Engineer: Which surface of the target does the binder cover? The target is a DUF4760 domain-containing protein from an unclassified Streptomyces, and the binder is a 69-residue minibinder.

Target sequence: MLPIVIELFRETREPEFSEAIAYIGTRLAIEHSPEHGYRRLPPEVLRRVSLFYDDVGKLVAHGVVDERLVIGSYGLNIVTMWDALAPYICRERALTTHAMSYFEDLAARAKARPMSAVHASIRLARCPPLPAAGP

Starting binder sequence: SDVEQRAVNLQRFLAMMLNQPPGQGLTEKTLSEYREALEYYERQGVDEGEIAEIRRLLERLERRYEAAQ

Modelled complex:
């Protein structure tokens, strides 16, 4: 159980995964700017990110991994990426009715229980604010 | 409207990037694009509170990027 969770978290640090996340975010930021217009996501970027979260969603939904561990670590990421990718996933469902159902469920869980609520529920300690810098 | 929602999406994305370890996927070009988007939303009259939050998050990302150089 623990090794599989560590491997999942390690995958989110892979350069290709981080680049895919940044690419999606960049398209959201400039998609409707007057200079750029709409641009299509490459299928490989869409699949890399959505399949990762769908696999995590399977583990959560079937009780293999505690949702608090996942949401507490990546809840903001889960919600942000689902909202960004949902239009593309809905298009995929014209061909595969249940496409990314576990990703959708994971996003619903993360929306219902935000990261801050998870942190409070497990009494996650917080560092005090840094003191005012004195130069 | 659609412009307000896109500004909220930018805010959420910037917050997500700050939640990740430093240096992943962030480049000077990417930061410049986010700043252009912020300026665009400001010109479109997006709520000043929203603009201030986006600016705050972007400034934190910029400082993190500079520190990782």
């Amino acid at each position: 159980m623990l090794p599989i969770v560590i491997e999942l978290f390690r995958e989110t640090r892979e350069p290709e995964f981080s680049e895919a996340i940044a690419y999606i975010g960049t398209r959201l930021a400039i998609e409707h700017s007057p200079e750029h217009g709409y641009r299509r996501l490459p299928p490989e970027v869409l699949r890399r990110v959505s399949l990762f979260y769908d696999d995590v969603g399977k583990l959560v939904a079937h009780g293999v991994v505690d949702e608090r561990l996942v949401i507490g670590s990546y809840g903001l990421n889960i919600v942000t990426m689902w909202d960004a990718l949902a239009p593309y996933i809905c298009r995929e469902r014209a061909l595969t009715t249940h496409a990314m159902s576990y990703f959708e469920d994971l996003a619903a869980r993360a929306k219902a229980r935000p990261m801050s609520a998870v942190h409070a529920s497990i009494r996650l300690a917080r560092c005090p604010p840094l003191p005012a810098a004195g130069p | 409207s659609d412009v307000e929602q896109r500004a909220v999406n930018l805010q959420r994305f910037l917050a997500m990037m700050l939640n990740q370890p430093p240096g992943q996927g962030l480049t000077e070009k990417t930061l410049s694009e986010y700043r252009e988007a912020l300026e665009y939303y400001e010109r479109q009259g997006v709520d000043e509170g929203e603009i201030a939050e986006i600016r705050r998050l972007l400034e934190r990302l910029e400082r993190r990027y500079e520190a990782a150089q």

Analyst: The site is mostly helical and draws on two stretches of the target, T12 to I30 and L76 to A84, along with M115. All structures and binding outcomes here are computed from modelled interfaces rather than measured. The starting binder, our first parent sequence, has no reliable placement on the target.

Engineer: What does R6→E do in the binder's first helix?

Analyst: With the parent unplaced, R6 has no assignable partner. The variant is predicted to bind more weakly and is dropped. It also lacks a dependable pose, so contacts cannot explain the cost of reversing this charge.

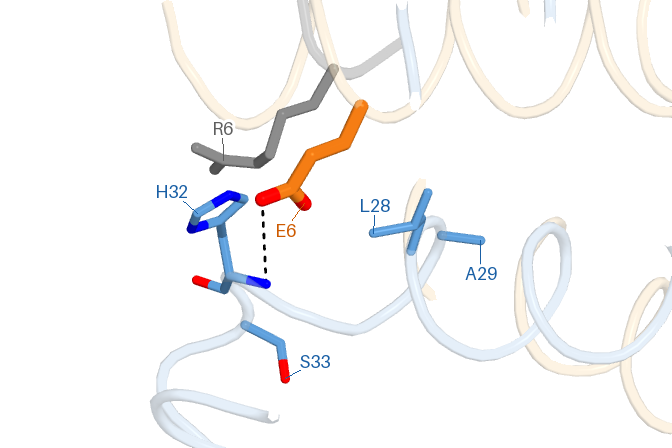
Binder mutation R6→E, with the old side chain in gray, the new one in orange, and target L28, A29, H32 and S33 in blue. Throughout, dashed lines are the polar contacts of just the one model drawn; a bond that most other predictions lack is treated as absent in the text.

Engineer: And M16→K/A37→V, in the first and second helices?

Analyst: Neither original residue has known contacts. The modelled interface deteriorates, and the parent stays. Placement remains uncertain, and the added charge cannot be separated from the added branching.

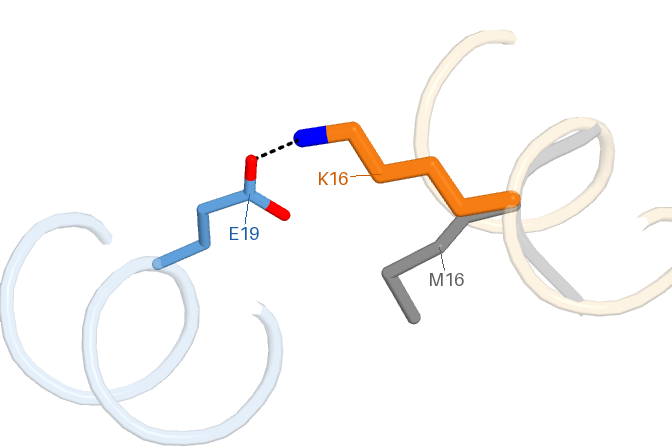
M16→K with target E19, the old binder laid onto the new pose.

Engineer: What about Q24→S, in the loop between those helices?

Analyst: What binder Q24 touches is unresolved. Predicted binding is about the same, so serine is not adopted. The shorter polar side chain leaves the pose unsettled.

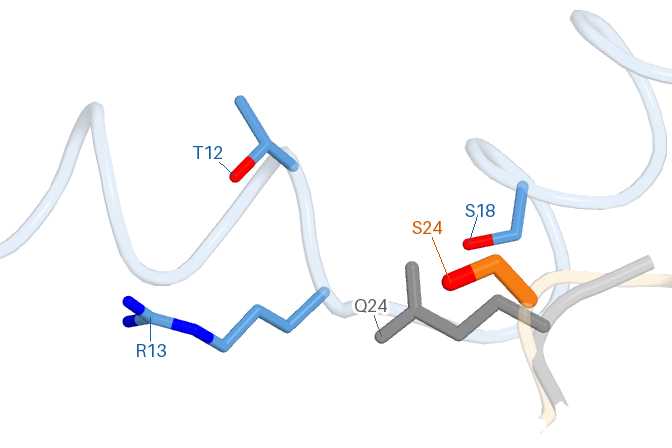
Q24→S with target T12, R13 and S18.

Engineer: How does E59→R fare in the third helix?

Analyst: Binder E59 has no identifiable partner either. The modelled interface is essentially unchanged, and the parent is retained. There is still no trustworthy pose to interpret.

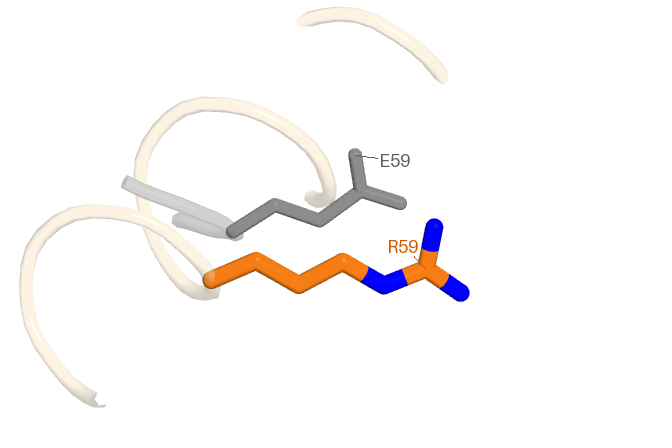
E59→R, with no target residue near enough to be drawn.

Engineer: Suppose two binder aromatics change, with F13→S/Y34→F?

Analyst: Their contacts in the parent are unknown. The variant is predicted to bind about as tightly and is set aside. It gives up a ring and a hydroxyl, but with neither design reliably docked, that says little about their value at an interface.

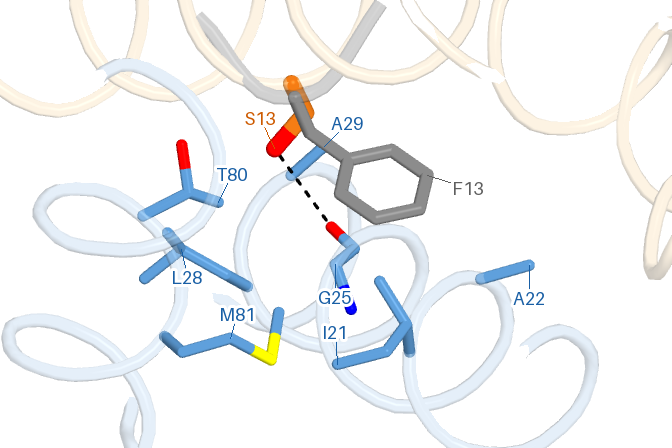
F13→S with target I21, G25, T80, M81 and their neighbours.

Engineer: What happens with L10→K/R12→L in the first helix?

Analyst: Again, no partners can be named for the old residues. This variant is predicted to bind more weakly, so neither mutation is kept. Lysine in place of leucine might disturb the binder's own packing, but there is no clear pose to explain the result.

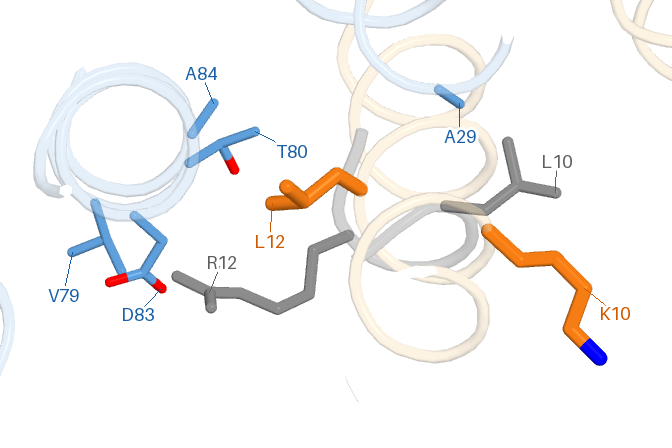
L10→K/R12→L with target A29, V79, T80, D83 and A84.

Engineer: And F13→L alone?

Analyst: Binder F13 has no defined contacts so far. The modelled interface improves, and this becomes the parent sequence. The binder now takes a definite position, with its L13 against target I21. Two aliphatic side chains suit each other, although that contact does not explain why leucine outperforms phenylalanine here.

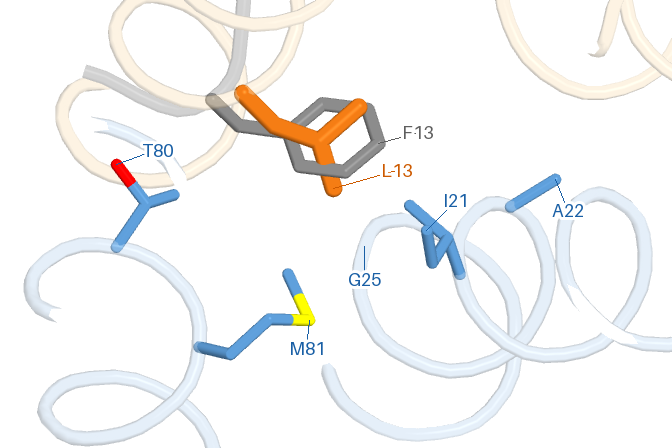
F13→L with target I21, A22, G25, T80 and M81.

Engineer: From there, what does L13→F/E33→D do?

Analyst: Binder L13 rests on target I21, while E33, in the binder's second helix, grazes target A22 and T26. The variant is predicted to bind more tightly, and both mutations carry forward.

The restored F13 bridges both stretches of the target, meeting I21, I24, G25, T80, M81 and A84. This largely nonpolar patch suits a phenyl ring, and its glycine probably leaves room for one. Binder D33 lies against target T26 and forms a salt bridge with target R27, though binder K29 also brings a like charge near that arginine.

This parent differs from the start only by E33→D, which suggests that the shorter acid helps establish a pose in which phenylalanine fits.

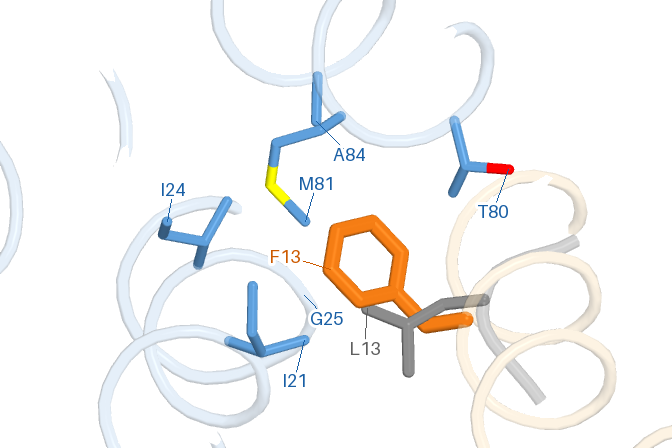
L13→F with target I21, I24, G25, T80, M81 and A84.

Engineer: What comes of Q24→S/Y40→H?

Analyst: Binder Q24 contacts target R13, and Y40, in the binder's second helix, covers target I30. The modelled interface deteriorates sharply, so the parent stands.

The binder shifts. Its H40 has no lasting contact, and its S24 only brushes target P15, S18 and E19. Binder Q20 and Y34 gain hydrogen bonds to target N77 and T26, respectively, and binder K29 leaves target R27. However, binder R6 loses a hydrogen bond to the backbone of target A29, and binder F13 loses target T80. Histidine may cover isoleucine less well than tyrosine does, but its effect is not isolated.

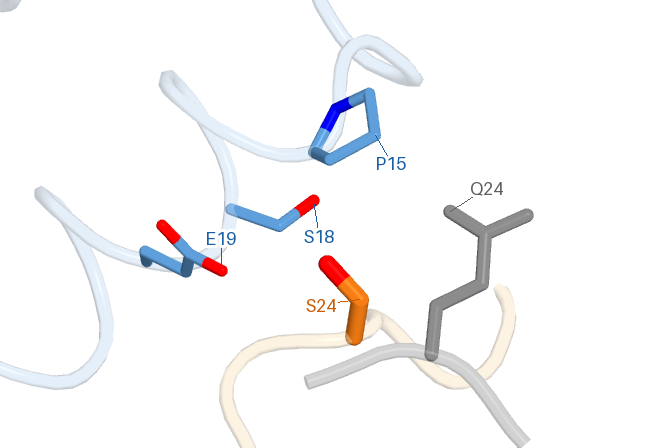
Q24→S with target P15, S18 and E19, the old binder laid onto the new pose.

Engineer: How about a larger ring, with F13→W?

Analyst: Binder F13 occupies the patch around target I21 and M81. Tryptophan is predicted to make the design bind much more weakly, and phenylalanine stays. W13 keeps the same partners and adds target L28, but the hydrogen bond from binder R6 to target A29 disappears. The extra bulk plausibly disturbs how the first helix sits, so touching more residues need not mean a better fit.

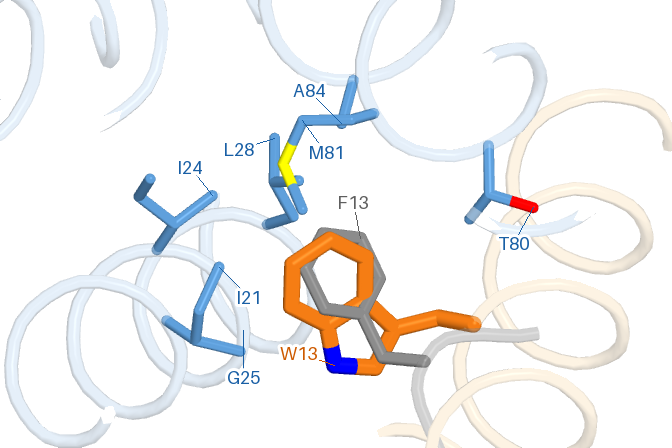
F13→W with target I21, I24, G25, L28, T80, M81 and A84.

Engineer: And F13→Y/M17→I, both in the first helix?

Analyst: Binder F13 sits in that same patch, while binder M17 makes glancing contact with target S18 and I21. The modelled interface deteriorates greatly, and the pair is discarded. No reliable pose survives. Burying a hydroxyl could be costly, as could a beta-branched residue in the helix, but either explanation is an inference.

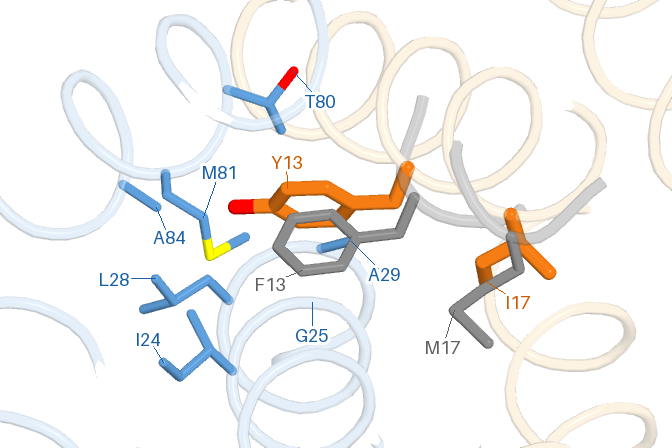
F13→Y/M17→I with target I24, G25, L28, A29, T80, M81 and A84.

Engineer: What does M16→Q/Y40→R give?

Analyst: Binder M16 nestles against target L76, N77, T80 and M81, and binder Y40 against target I30. The variant is predicted to bind far more weakly and is not kept. Its placement becomes uncertain. Both mutations put more polar groups at sites of hydrophobic packing, a likely cause, though their shares are unknown.

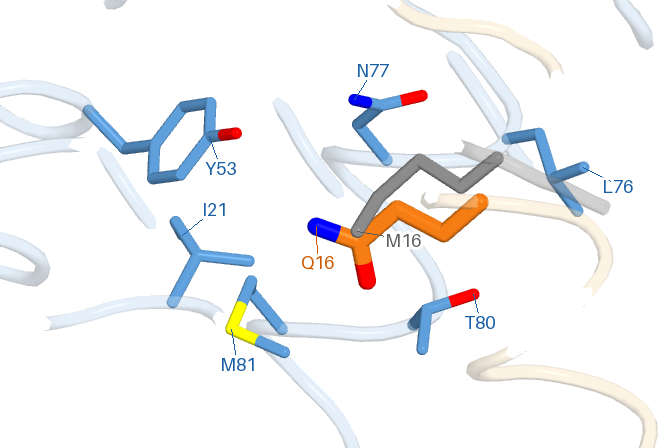
M16→Q with target I21, Y53, L76, N77, T80 and M81.

Engineer: What about N9→Q/Q24→S?

Analyst: N9, in the binder's first helix, has no consistent partner, and binder Q24 leans on target R13. The modelled interface improves, so both mutations enter the parent sequence.

Binder Q9 now reaches target A84, while S24 just skims target T12, R13 and S18. Glutamine's extra methylene may supply useful reach. Q24→S alone is neutral in the starting sequence, but that background has no settled pose, so the credit here remains shared.

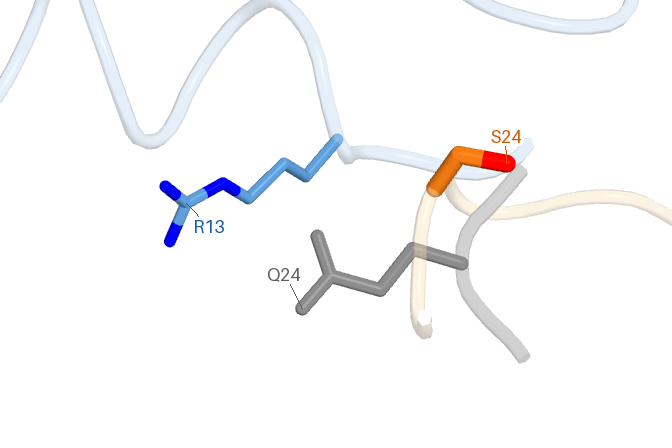
Q24→S with target R13.

Engineer: How does Q5→R/R6→E turn out?

Analyst: In the binder's first helix, Q5 makes no regular contact, whereas R6 lies against target A29 and hydrogen-bonds to its backbone. This variant is predicted to bind much more weakly, leaving the parent in place.

Binder E6 still touches A29 but lacks the hydrogen bond, and R5 finds no stable partner. The backbone of binder G25 gains a hydrogen bond to target S18, while binder T30 parts from target E19. Glutamate cannot donate to a backbone carbonyl as arginine can, which probably contributes, and an arginine next door does not rescue it.

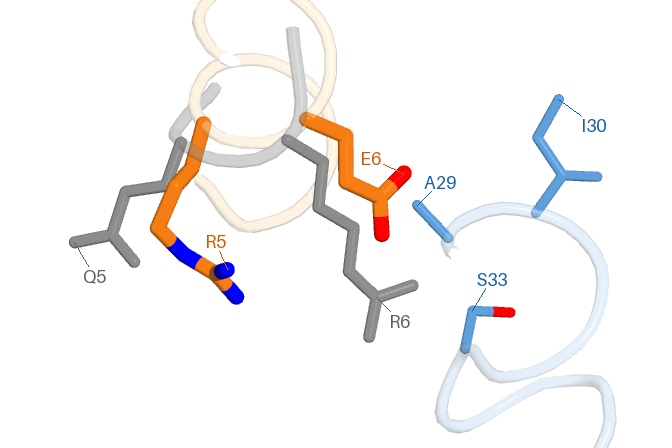
Q5→R/R6→E with target A29, I30 and S33.

Engineer: And Q20→A/A37→Y?

Analyst: Q20, in the binder's loop, scarcely meets target N77, and A37, in its second helix, fits against target T26. The modelled interface deteriorates severely, and neither mutation is retained. The binder can no longer be placed reliably. Tyrosine may be too large for the space alanine occupies, although losing the glutamine could also matter.

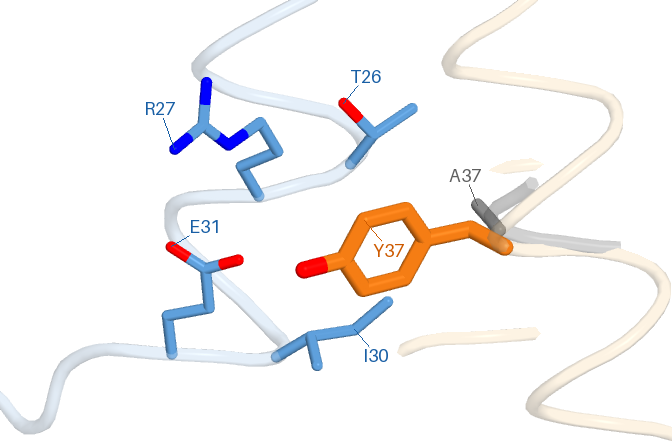
A37→Y with target T26, R27, I30 and E31, the variant laid onto the earlier design's pose.

Engineer: What follows from D2→A/T30→A?

Analyst: D2, early in the binder's first helix, has no persistent contact, while T30, in its second, touches target S18, E19 and A22. The variant is predicted to bind more tightly and becomes the parent sequence.

Binder A2 remains without a partner, and binder A30 keeps only target E19, so the contacts do not explain the gain. Alanine favors helices and might ease crowding, but neither mutation is seen alone.

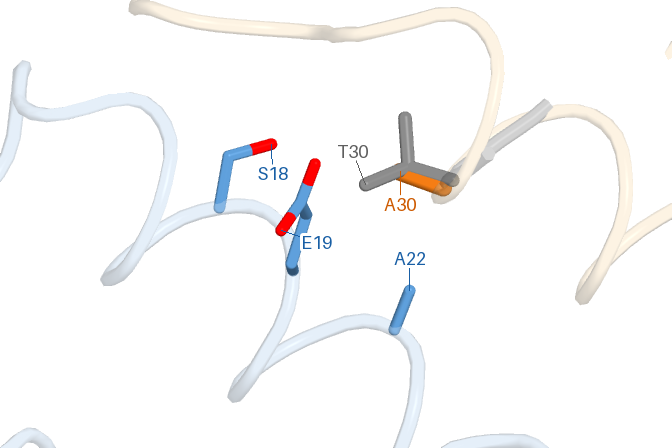
T30→A with target S18, E19 and A22.

Engineer: What about A30→G/Y34→W, both in the second helix?

Analyst: Binder A30 meets target E19, and binder Y34 lies across target A22 and T26. The modelled interface deteriorates steeply, so the parent is kept.

The pose moves, with binder G30 grazing target T26 and binder W34 settling on target G25. Binder A37 and Y40 pick up target A29 and H32, respectively, but binder R6, Q9 and R12 lose their packing against target A29, A84 and D83. A larger ring, a more flexible backbone, or both may tilt the binder at its first helix's expense.

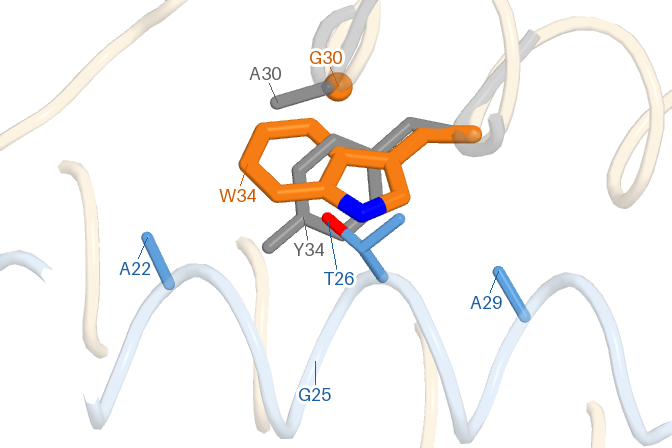
A30→G/Y34→W with target A22, G25, T26 and A29, the old binder laid onto the new pose.

Engineer: Which design comes out best overall?

Analyst: The one carrying D2→A/N9→Q/Q24→S/T30→A/E33→D. It is predicted to bind far more tightly than the start, with a confidently modelled interface.

Its sequence is: SAVEQRAVQLQRFLAMMLNQPPGSGLTEKALSDYREALEYYERQGVDEGEIAEIRRLLERLERRYEAAQ

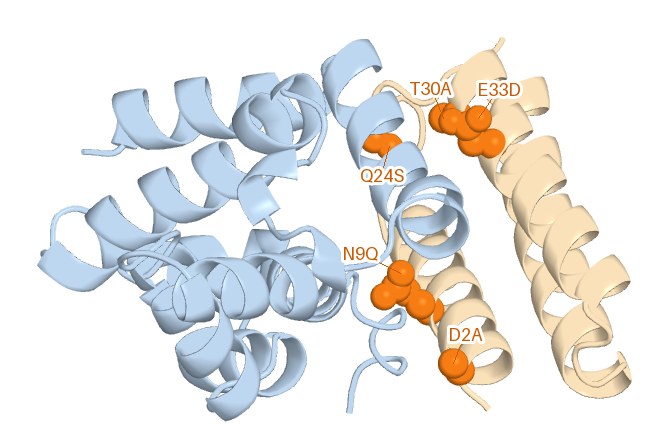
The whole final complex, with the target pale blue, the binder pale orange, and side chains that differ from the start as orange spheres.

Engineer: So what does this target want from a binder?

Analyst: The predictions favor two helices presenting nonpolar side chains with polar support. On the binder's first helix, that means phenylalanine at 13 for the patch around target I21 and M81, and a flexible hydrophobe such as M16 near target L76. Around them, binder R6 hydrogen-bonds to the backbone of target A29, Q9 reaches target A84, R12 forms a salt bridge with target D83, and N19 meets target L76.

In the binder's loop, T27 hydrogen-bonds to target E19, which binder K29 and a small A30 also touch. Along the second helix, the predictions favor a short acid at 33 beside target T26 and R27, although its salt bridge is absent from the final model. Binder Y34 and a compact A37 flank target T26, and binder Y40 and Y41 cover target I30 with aromatic rings.

The predictions disfavor tryptophan at binder position 13 and glutamate at 6. On evidence from paired mutations only, they also argue against tyrosine at 13, polar replacements at 16 and 40, glycine at 30, and extra bulk at 34 or 37.